Mutating a Minibinder Against an Archaeal Cofactor Biosynthesis Domain

Our starting design is a minibinder of 94 residues, sitting against a mostly helical patch of an archaeal dinitrogenase iron-molybdenum cofactor biosynthesis domain-containing protein.

Starting design: DPYNFLASLLDDGDDGDGDGEEWLKNVKSVKINPLQLIEINGLLLVPFTLTNKKGKTKPLTESYRFIRVMIRVVKNPKKRKLLKRIEKEVIKAQ

Target: MTGDKGRVAISATGASIEGEMDHHFGRCRCFAIAEGEHMLTIENTARDASEGAGVKAAQLMIDNRVDVVITGSLGPKASQVLEEAGIRSFVGISGKVADVLERYRKGRLEASSGDSRDRDVQRKDRDDSLRTH

This is the structural model for those sequences.
Amino acid sequence: MTGDKGRVAISATGASIEGEMDHHFGRCRCFAIAEGEHMLTIENTARDASEGAGVKAAQLMIDNRVDVVITGSLGPKASQVLEEAGIRSFVGISGKVADVLERYRKGRLEASSGDSRDRDVQRKDRDDSLRTH
Amino acid sequence: DPYNFLASLLDDGDDGDGDGEEWLKNVKSVKINPLQLIEINGLLLVPFTLTNKKGKTKPLTESYRFIRVMIRVVKNPKKRKLLKRIEKEVIKAQ
């Protein structure tokens, strides 16, 4: 797998690649943006928006020419904007930024459209309450 | 506030005059200076000036890519009319 898929943004808690992802796309502290062997971190200027943080964060992705977003949660309006921009999204992802980037590059992240639909499918395959018997 | 203008167009606004809708009621004109269109790293940046009903002006800059995305996602007719007006002015300026 190469870096030919362009720029990958991961919602992050800080600048360190060994740091953790931040869960919320629109309110995350920063974005780690990787392209090939290069990595940079940008502040999420949408984080403190009084409203529309998700869409403003999606604007930030567009304006930084991001091709792929990896995050924990993504609101429906932000998801719509990313999709219309041709930006792929992986939702429900957690862990260290470095580990998540490696999983993505090896093709080991779940294929996801970036909204809650995938969470609903996965959830119906599990029922933790029954395993006590 | 015109600094968050385009992104605010997707607010559903439960009071009918949320920030996005209130700003729509106040925008009187949109002007684009074609000599100020800027391309940086493959992005066409569009500096334009909004003028409100009270005659106040506010400059802002948006990527043309984001403008086009918003045209595709915004469904409210008044908001779409404003976005199409911006698009038309960009096309004329190019």

Every structure and every change in binding here is computed, with nothing measured at the bench.

The binder's second helix lays Arg65, Phe66, Val69, Arg72 and Val73 across a target surface that includes Ile62, Val81, Glu84 and Ala85. Just before that helix, binder Glu62 and Ser63 form hydrogen bonds with target Gln59 and Asp63, respectively. Near the beginning of the binder chain, Asn4, Ala7 and Leu10 cover target Val55 and Lys56, while Asp12 forms a salt bridge with target Lys77. Each trial builds on the best design so far, the current lead.

We begin with methionine in place of Ser63, the residue in the binder's third strand that hydrogen-bonds to target Asp63. Would you expect a gain or a loss for binding?

Prediction: Seemingly a large loss, so the starting design remains the current lead. The variant cannot be placed reliably on the target. Methionine is longer than serine and has no hydroxyl to offer the aspartate, and either difference could matter.

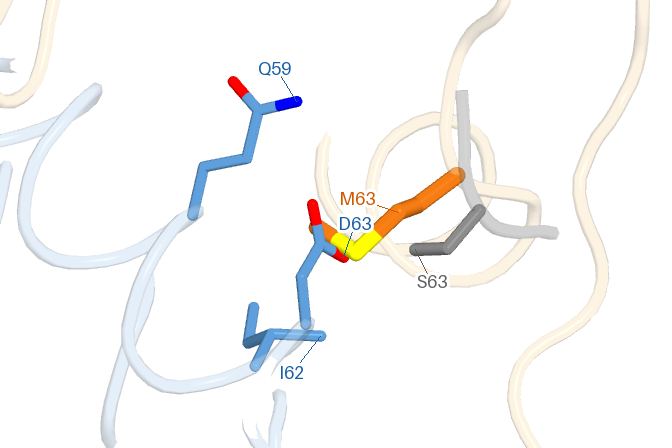
Methionine (orange) in place of Ser63 (gray), overlaid on the earlier pose beside target Gln59, Ile62 and Asp63 (blue). Throughout, dashed lines are the polar contacts of just the one model drawn; the description keeps to bonds found in a majority of the models.

Now take glutamine in place of Phe66, whose ring extends from the binder's second helix to rest against target Gln59 and Ile62. After this mutation, how well should the design bind?

Prediction: Probably far less well than before. No dependable arrangement of the complex emerges. A flexible, polar amide is presumably a poor substitute for a ring that covers the hydrophobic isoleucine.

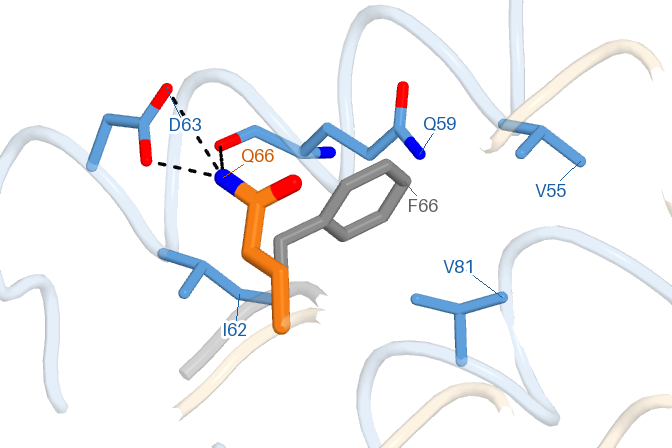
Glutamine in place of Phe66, with target Val55, Gln59, Ile62 and Val81.

Suppose we put methionine in place of Phe66 and phenylalanine in place of Val69. Binder Phe66 lies against target Gln59 and Ile62, and Val69, a turn along the helix, nestles among target Ile62, Val81, Glu84 and Ala85. Is this likely to be a worse binder than the current lead?

Prediction: Yes, it binds far worse. Both new side chains keep the old partners, but the binder shifts. Its Asp1 gains a hydrogen bond to target Ser50 and its Leu6 meets target Gln59 and Val81, while its Ala7 and Leu10 leave target Lys56 and Val55. Extra bulk at position 69 may force the move, though this trial cannot separate the mutations.

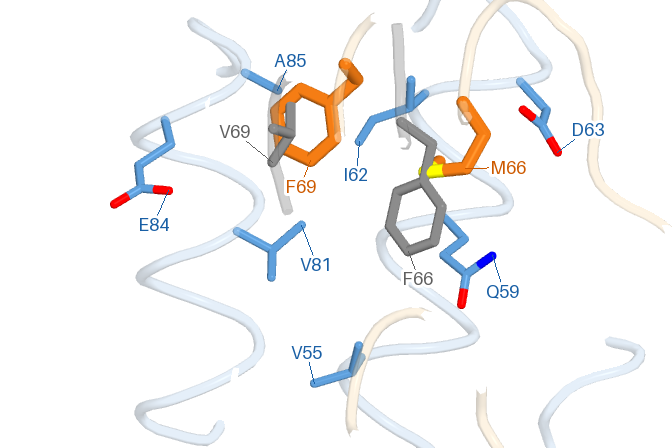
Methionine in place of Phe66 and phenylalanine in place of Val69, with target Gln59, Ile62, Val81, Glu84 and Ala85.

Next come arginine in place of Asp19, a binder loop residue with no lasting target contact, and tyrosine in place of Leu43, which touches target Asp63 from the second strand. Is that a gain or a loss, in your view?

Prediction: Seemingly a loss. The tyrosine lies against target Ile62, Asp63 and Arg65 and hydrogen-bonds to the backbone of Ile62, while the new arginine finds no regular partner. The added contacts do not explain the decline, and either mutation could be responsible.

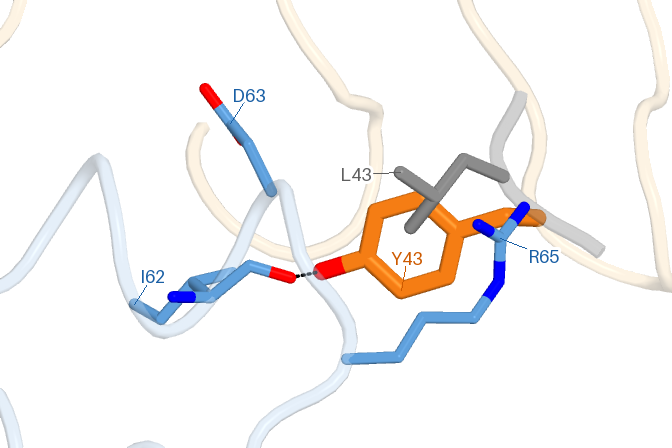
Tyrosine in place of Leu43, with target Ile62, Asp63 and Arg65.

Consider tryptophan in place of Gly42, a binder loop residue that only grazes target Arg65. How well would you expect this version to bind?

Prediction: Probably less well than before. The tryptophan spreads over target Asp63, Asn64 and Arg65, and binder Asn4 gains a hydrogen bond to target Gln59. Glycine permits backbone angles that other residues resist, so strain in the loop may outweigh the extra contact.

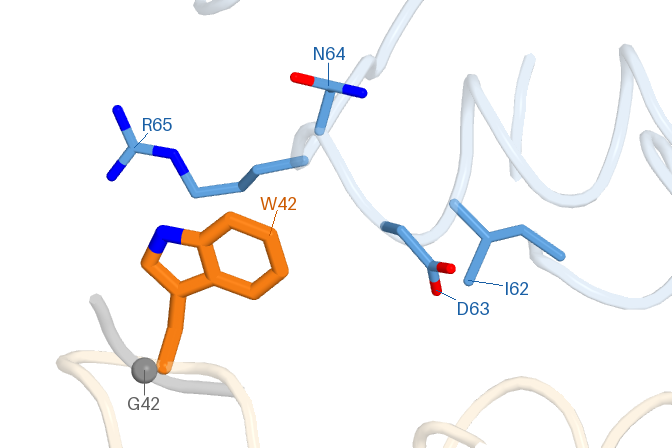
Tryptophan in place of Gly42, with target Asp63, Asn64 and Arg65.

Another loop mutation puts aspartate in place of the binder's Gly13, which has no persistent contact with the target. Should this bind worse than the current lead?

Prediction: No, it binds about the same. The aspartate does not engage the target either, which may be why its charge is tolerated. The mutation is not kept.

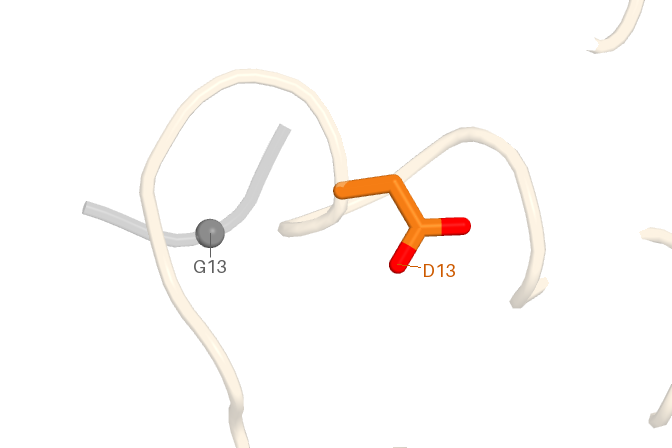
Aspartate in place of Gly13, with the old binder overlaid on the new pose and no target residue near enough to draw.

Try glutamine in place of Asn4 together with lysine in place of Pro47. Binder Asn4 leans on target Lys56 from a loop, while Pro47, in the second strand, has no regular target partner. Would you call this a gain or a loss?

Prediction: Seemingly a gain, and both mutations pass into the current lead. Gln4 still touches target Lys56, and Lys47 makes no lasting contact, so the contacts offer no clear explanation. Glutamine's reach may help, or replacing proline may steady the strand by restoring a backbone hydrogen-bond donor, but neither mutation can be credited alone.

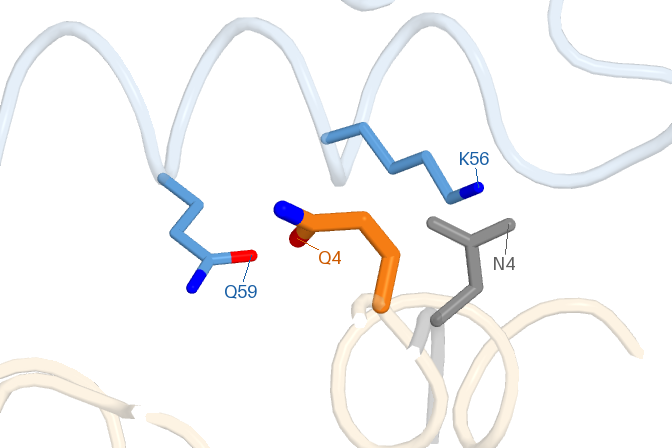
Glutamine in place of Asn4, with target Lys56 and Gln59.

On this new background, put tyrosine in place of Val69, the binder helix residue surrounded by target Ile62, Val81, Glu84 and Ala85. How well should the design bind now?

Prediction: Probably far less well than before. The binder has no trustworthy placement on the target. A space that suits a compact valine plausibly cannot hold an aromatic ring and its hydroxyl.

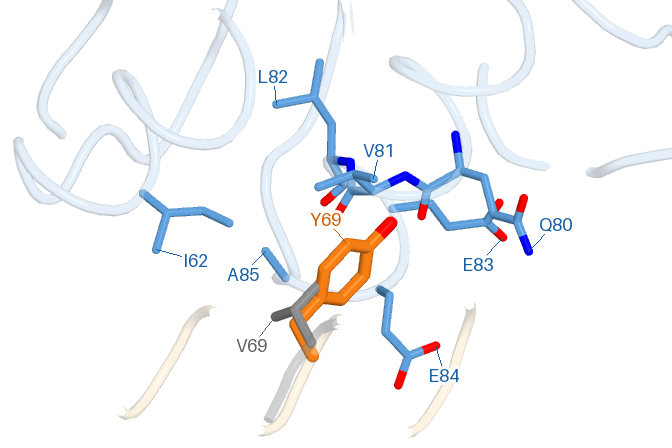
Tyrosine in place of Val69, overlaid on the earlier pose among target Ile62, Val81, Glu84 and Ala85.

Now we have leucine in place of Gln4 and methionine in place of the binder's Arg65. The glutamine touches target Lys56; the arginine, in the second helix, rests on target Ile62 and hydrogen-bonds to the backbone of target Ala85. Do you expect a worse binder than the current lead?

Prediction: Yes, it binds worse. Leucine still meets Lys56 and methionine touches Ile62 and Ala85, but the hydrogen bond is gone. That bond is a plausible cost, although the leucine may contribute too.

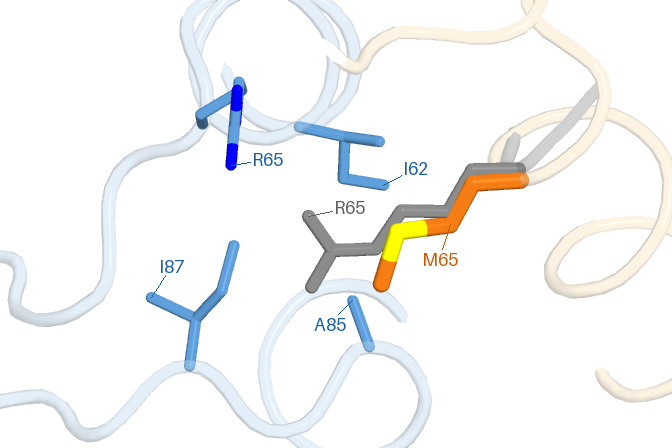
Methionine in place of binder Arg65, with the target's Ile62, Arg65, Ala85 and Ile87.

Return to the binder valine that sits among target Ile62, Val81, Glu84 and Ala85. With phenylalanine in place of Val69 as the only mutation, is there a gain or a loss?

Prediction: Seemingly a large loss, with no reliable docking arrangement. Phenylalanine lacks tyrosine's hydroxyl and still fares very badly, which points to the size of the ring as the shared problem.

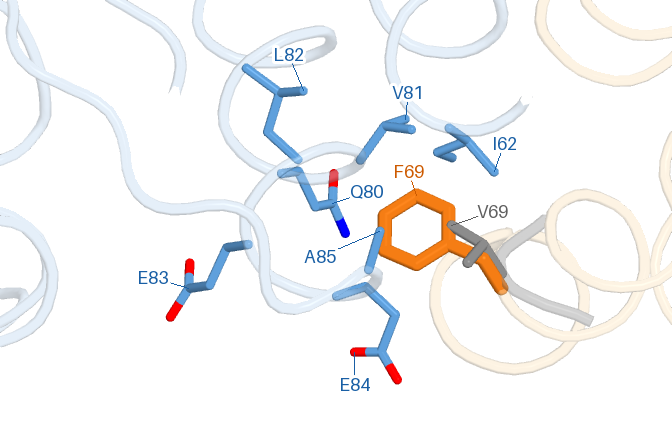
Phenylalanine in place of Val69, overlaid on the earlier pose among target Ile62, Val81, Glu84 and Ala85.

A turn farther along the binder helix, take histidine in place of Arg72, which lies against target Glu84 and forms a salt bridge with it. How well is this variant likely to bind?

Prediction: Probably about as well as before. Histidine stays against the glutamate without the salt bridge, suggesting that this charge pair adds little, perhaps because water competes for it. The current lead keeps its arginine.

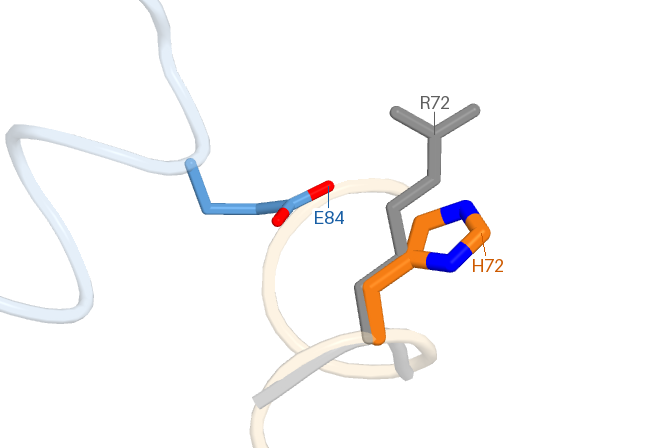
Histidine in place of Arg72, with target Glu84.

This trial pairs glutamate in place of Ala7 with glutamine in place of Glu62. Binder Ala7 touches target Lys56 from the first helix, and binder Glu62 hydrogen-bonds to target Gln59 from the third strand. Would the result bind worse than the current lead?

Prediction: Yes, it binds worse. Glu7 touches target Gly52 and Lys56, the new glutamine preserves the hydrogen bond, and binder Met70 now meets target Val81. Another negative charge may be unwelcome where binder Asp11 already lies near target Glu51, but the change at position 62 cannot be ruled out.

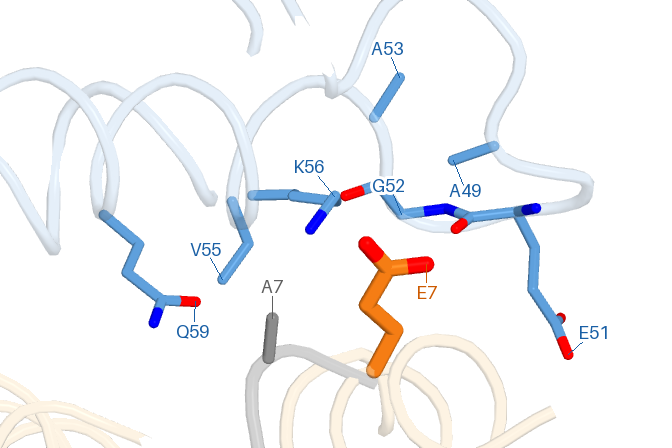
Glutamate in place of Ala7, with target Glu51, Gly52, Val55 and Lys56.

Consider aspartate in place of Ser63 along with tyrosine in place of Phe66. The binder's serine hydrogen-bonds to target Asp63, and its phenylalanine covers target Gln59 and Ile62. A gain or a loss, would you say?

Prediction: Seemingly a large loss. The binder's position becomes uncertain. Setting one aspartate opposite another would be expected to cause repulsion, and the tyrosine hydroxyl may be awkward to bury, but their separate effects are unknown.

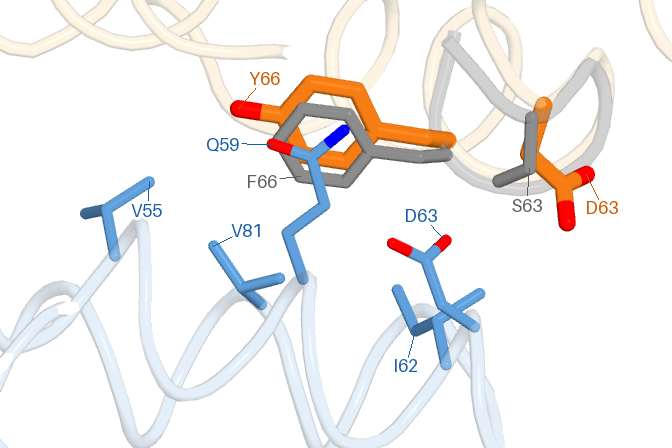
Aspartate in place of Ser63 and tyrosine in place of Phe66, with target Gln59, Ile62, Asp63 and Val81.

Now put alanine in place of Ser63, the binder's hydrogen-bond partner for target Asp63, and change nothing else. How well should this bind?

Prediction: Probably far less well than before. Alanine only brushes the aspartate. Since the mutation removes the hydroxyl without adding bulk or charge, the hydrogen bond looks essential, a reading that also fits the methionine and aspartate variants.

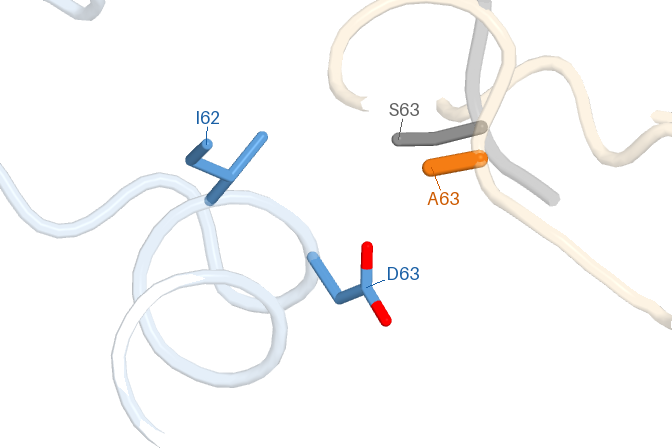
Alanine in place of Ser63, with target Ile62 and Asp63.

Suppose alanine in place of Ser63 comes with tryptophan in place of Phe66, altering both the serine bonded to target Asp63 and the ring against target Gln59 and Ile62. Is this likely to bind worse than the current lead?

Prediction: Yes, it binds far worse. Tryptophan retains the ring's partners, while alanine again scarcely reaches the aspartate. The larger ring offers no rescue, but alanine alone already produces a large predicted loss, so we learn little about tryptophan itself.

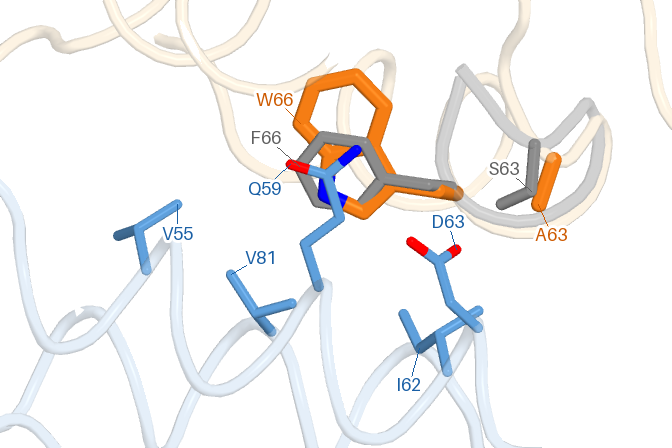
Alanine in place of Ser63 and tryptophan in place of Phe66, with target Gln59, Ile62, Asp63 and Val81.

Take tyrosine in place of Asp14, a binder loop residue without a consistent target contact. Do you expect a gain or a loss?

Prediction: Seemingly a gain, and the mutation joins the current lead. Tyrosine has no consistent contact either, so direct interactions do not account for the result. Removing a charge from this aspartate-rich loop might ease repulsion within the loop or with target Glu51, although adding one at position 13 makes little difference.

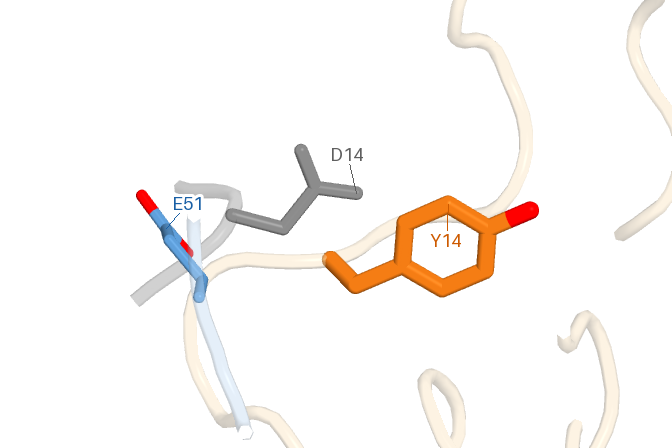
Tyrosine in place of Asp14, with target Glu51.

The best design overall therefore carries glutamine in place of Asn4, tyrosine in place of Asp14 and lysine in place of Pro47. It is predicted to bind better than the starting design, and its interface is modelled with confidence.

Final design: DPYQFLASLLDDGYDGDGDGEEWLKNVKSVKINPLQLIEINGLLLVKFTLTNKKGKTKPLTESYRFIRVMIRVVKNPKKRKLLKRIEKEVIKAQ

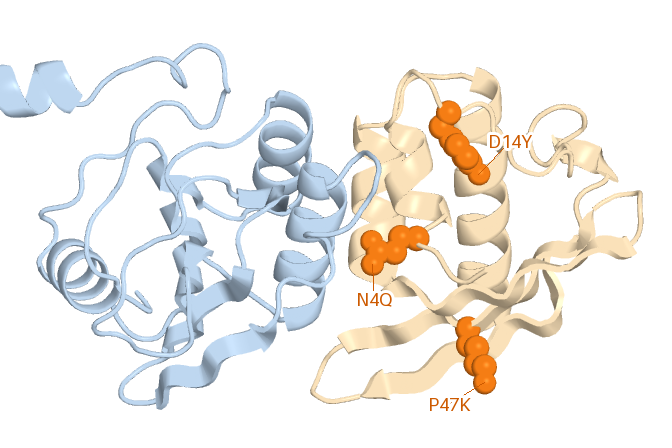
The final complex, with the target pale blue, the binder pale orange and the side chains that differ from the start as orange spheres.

What, then, does this target want from a binder? The predictions favor a closely fitted core at binder positions 63, 66 and 69: a small hydroxyl-bearing serine for target Asp63, a hydrophobic phenylalanine over target Gln59 and Ile62, and a compact valine among target Ile62, Val81, Glu84 and Ala85. With less certainty, since the evidence comes from paired mutations, they favor keeping binder Arg65 for its bond to the target backbone, along with Ala7, Leu43 and Glu62. Position 72 accepts either arginine or histidine against target Glu84.

The predictions argue against removing the hydroxyl at binder position 63, putting a polar amide at 66, forcing an aromatic ring into 69, or adding bulk at 42 merely to touch more surface. The predicted gains come from mutations at the edge of the interface or away from it, with the core left intact.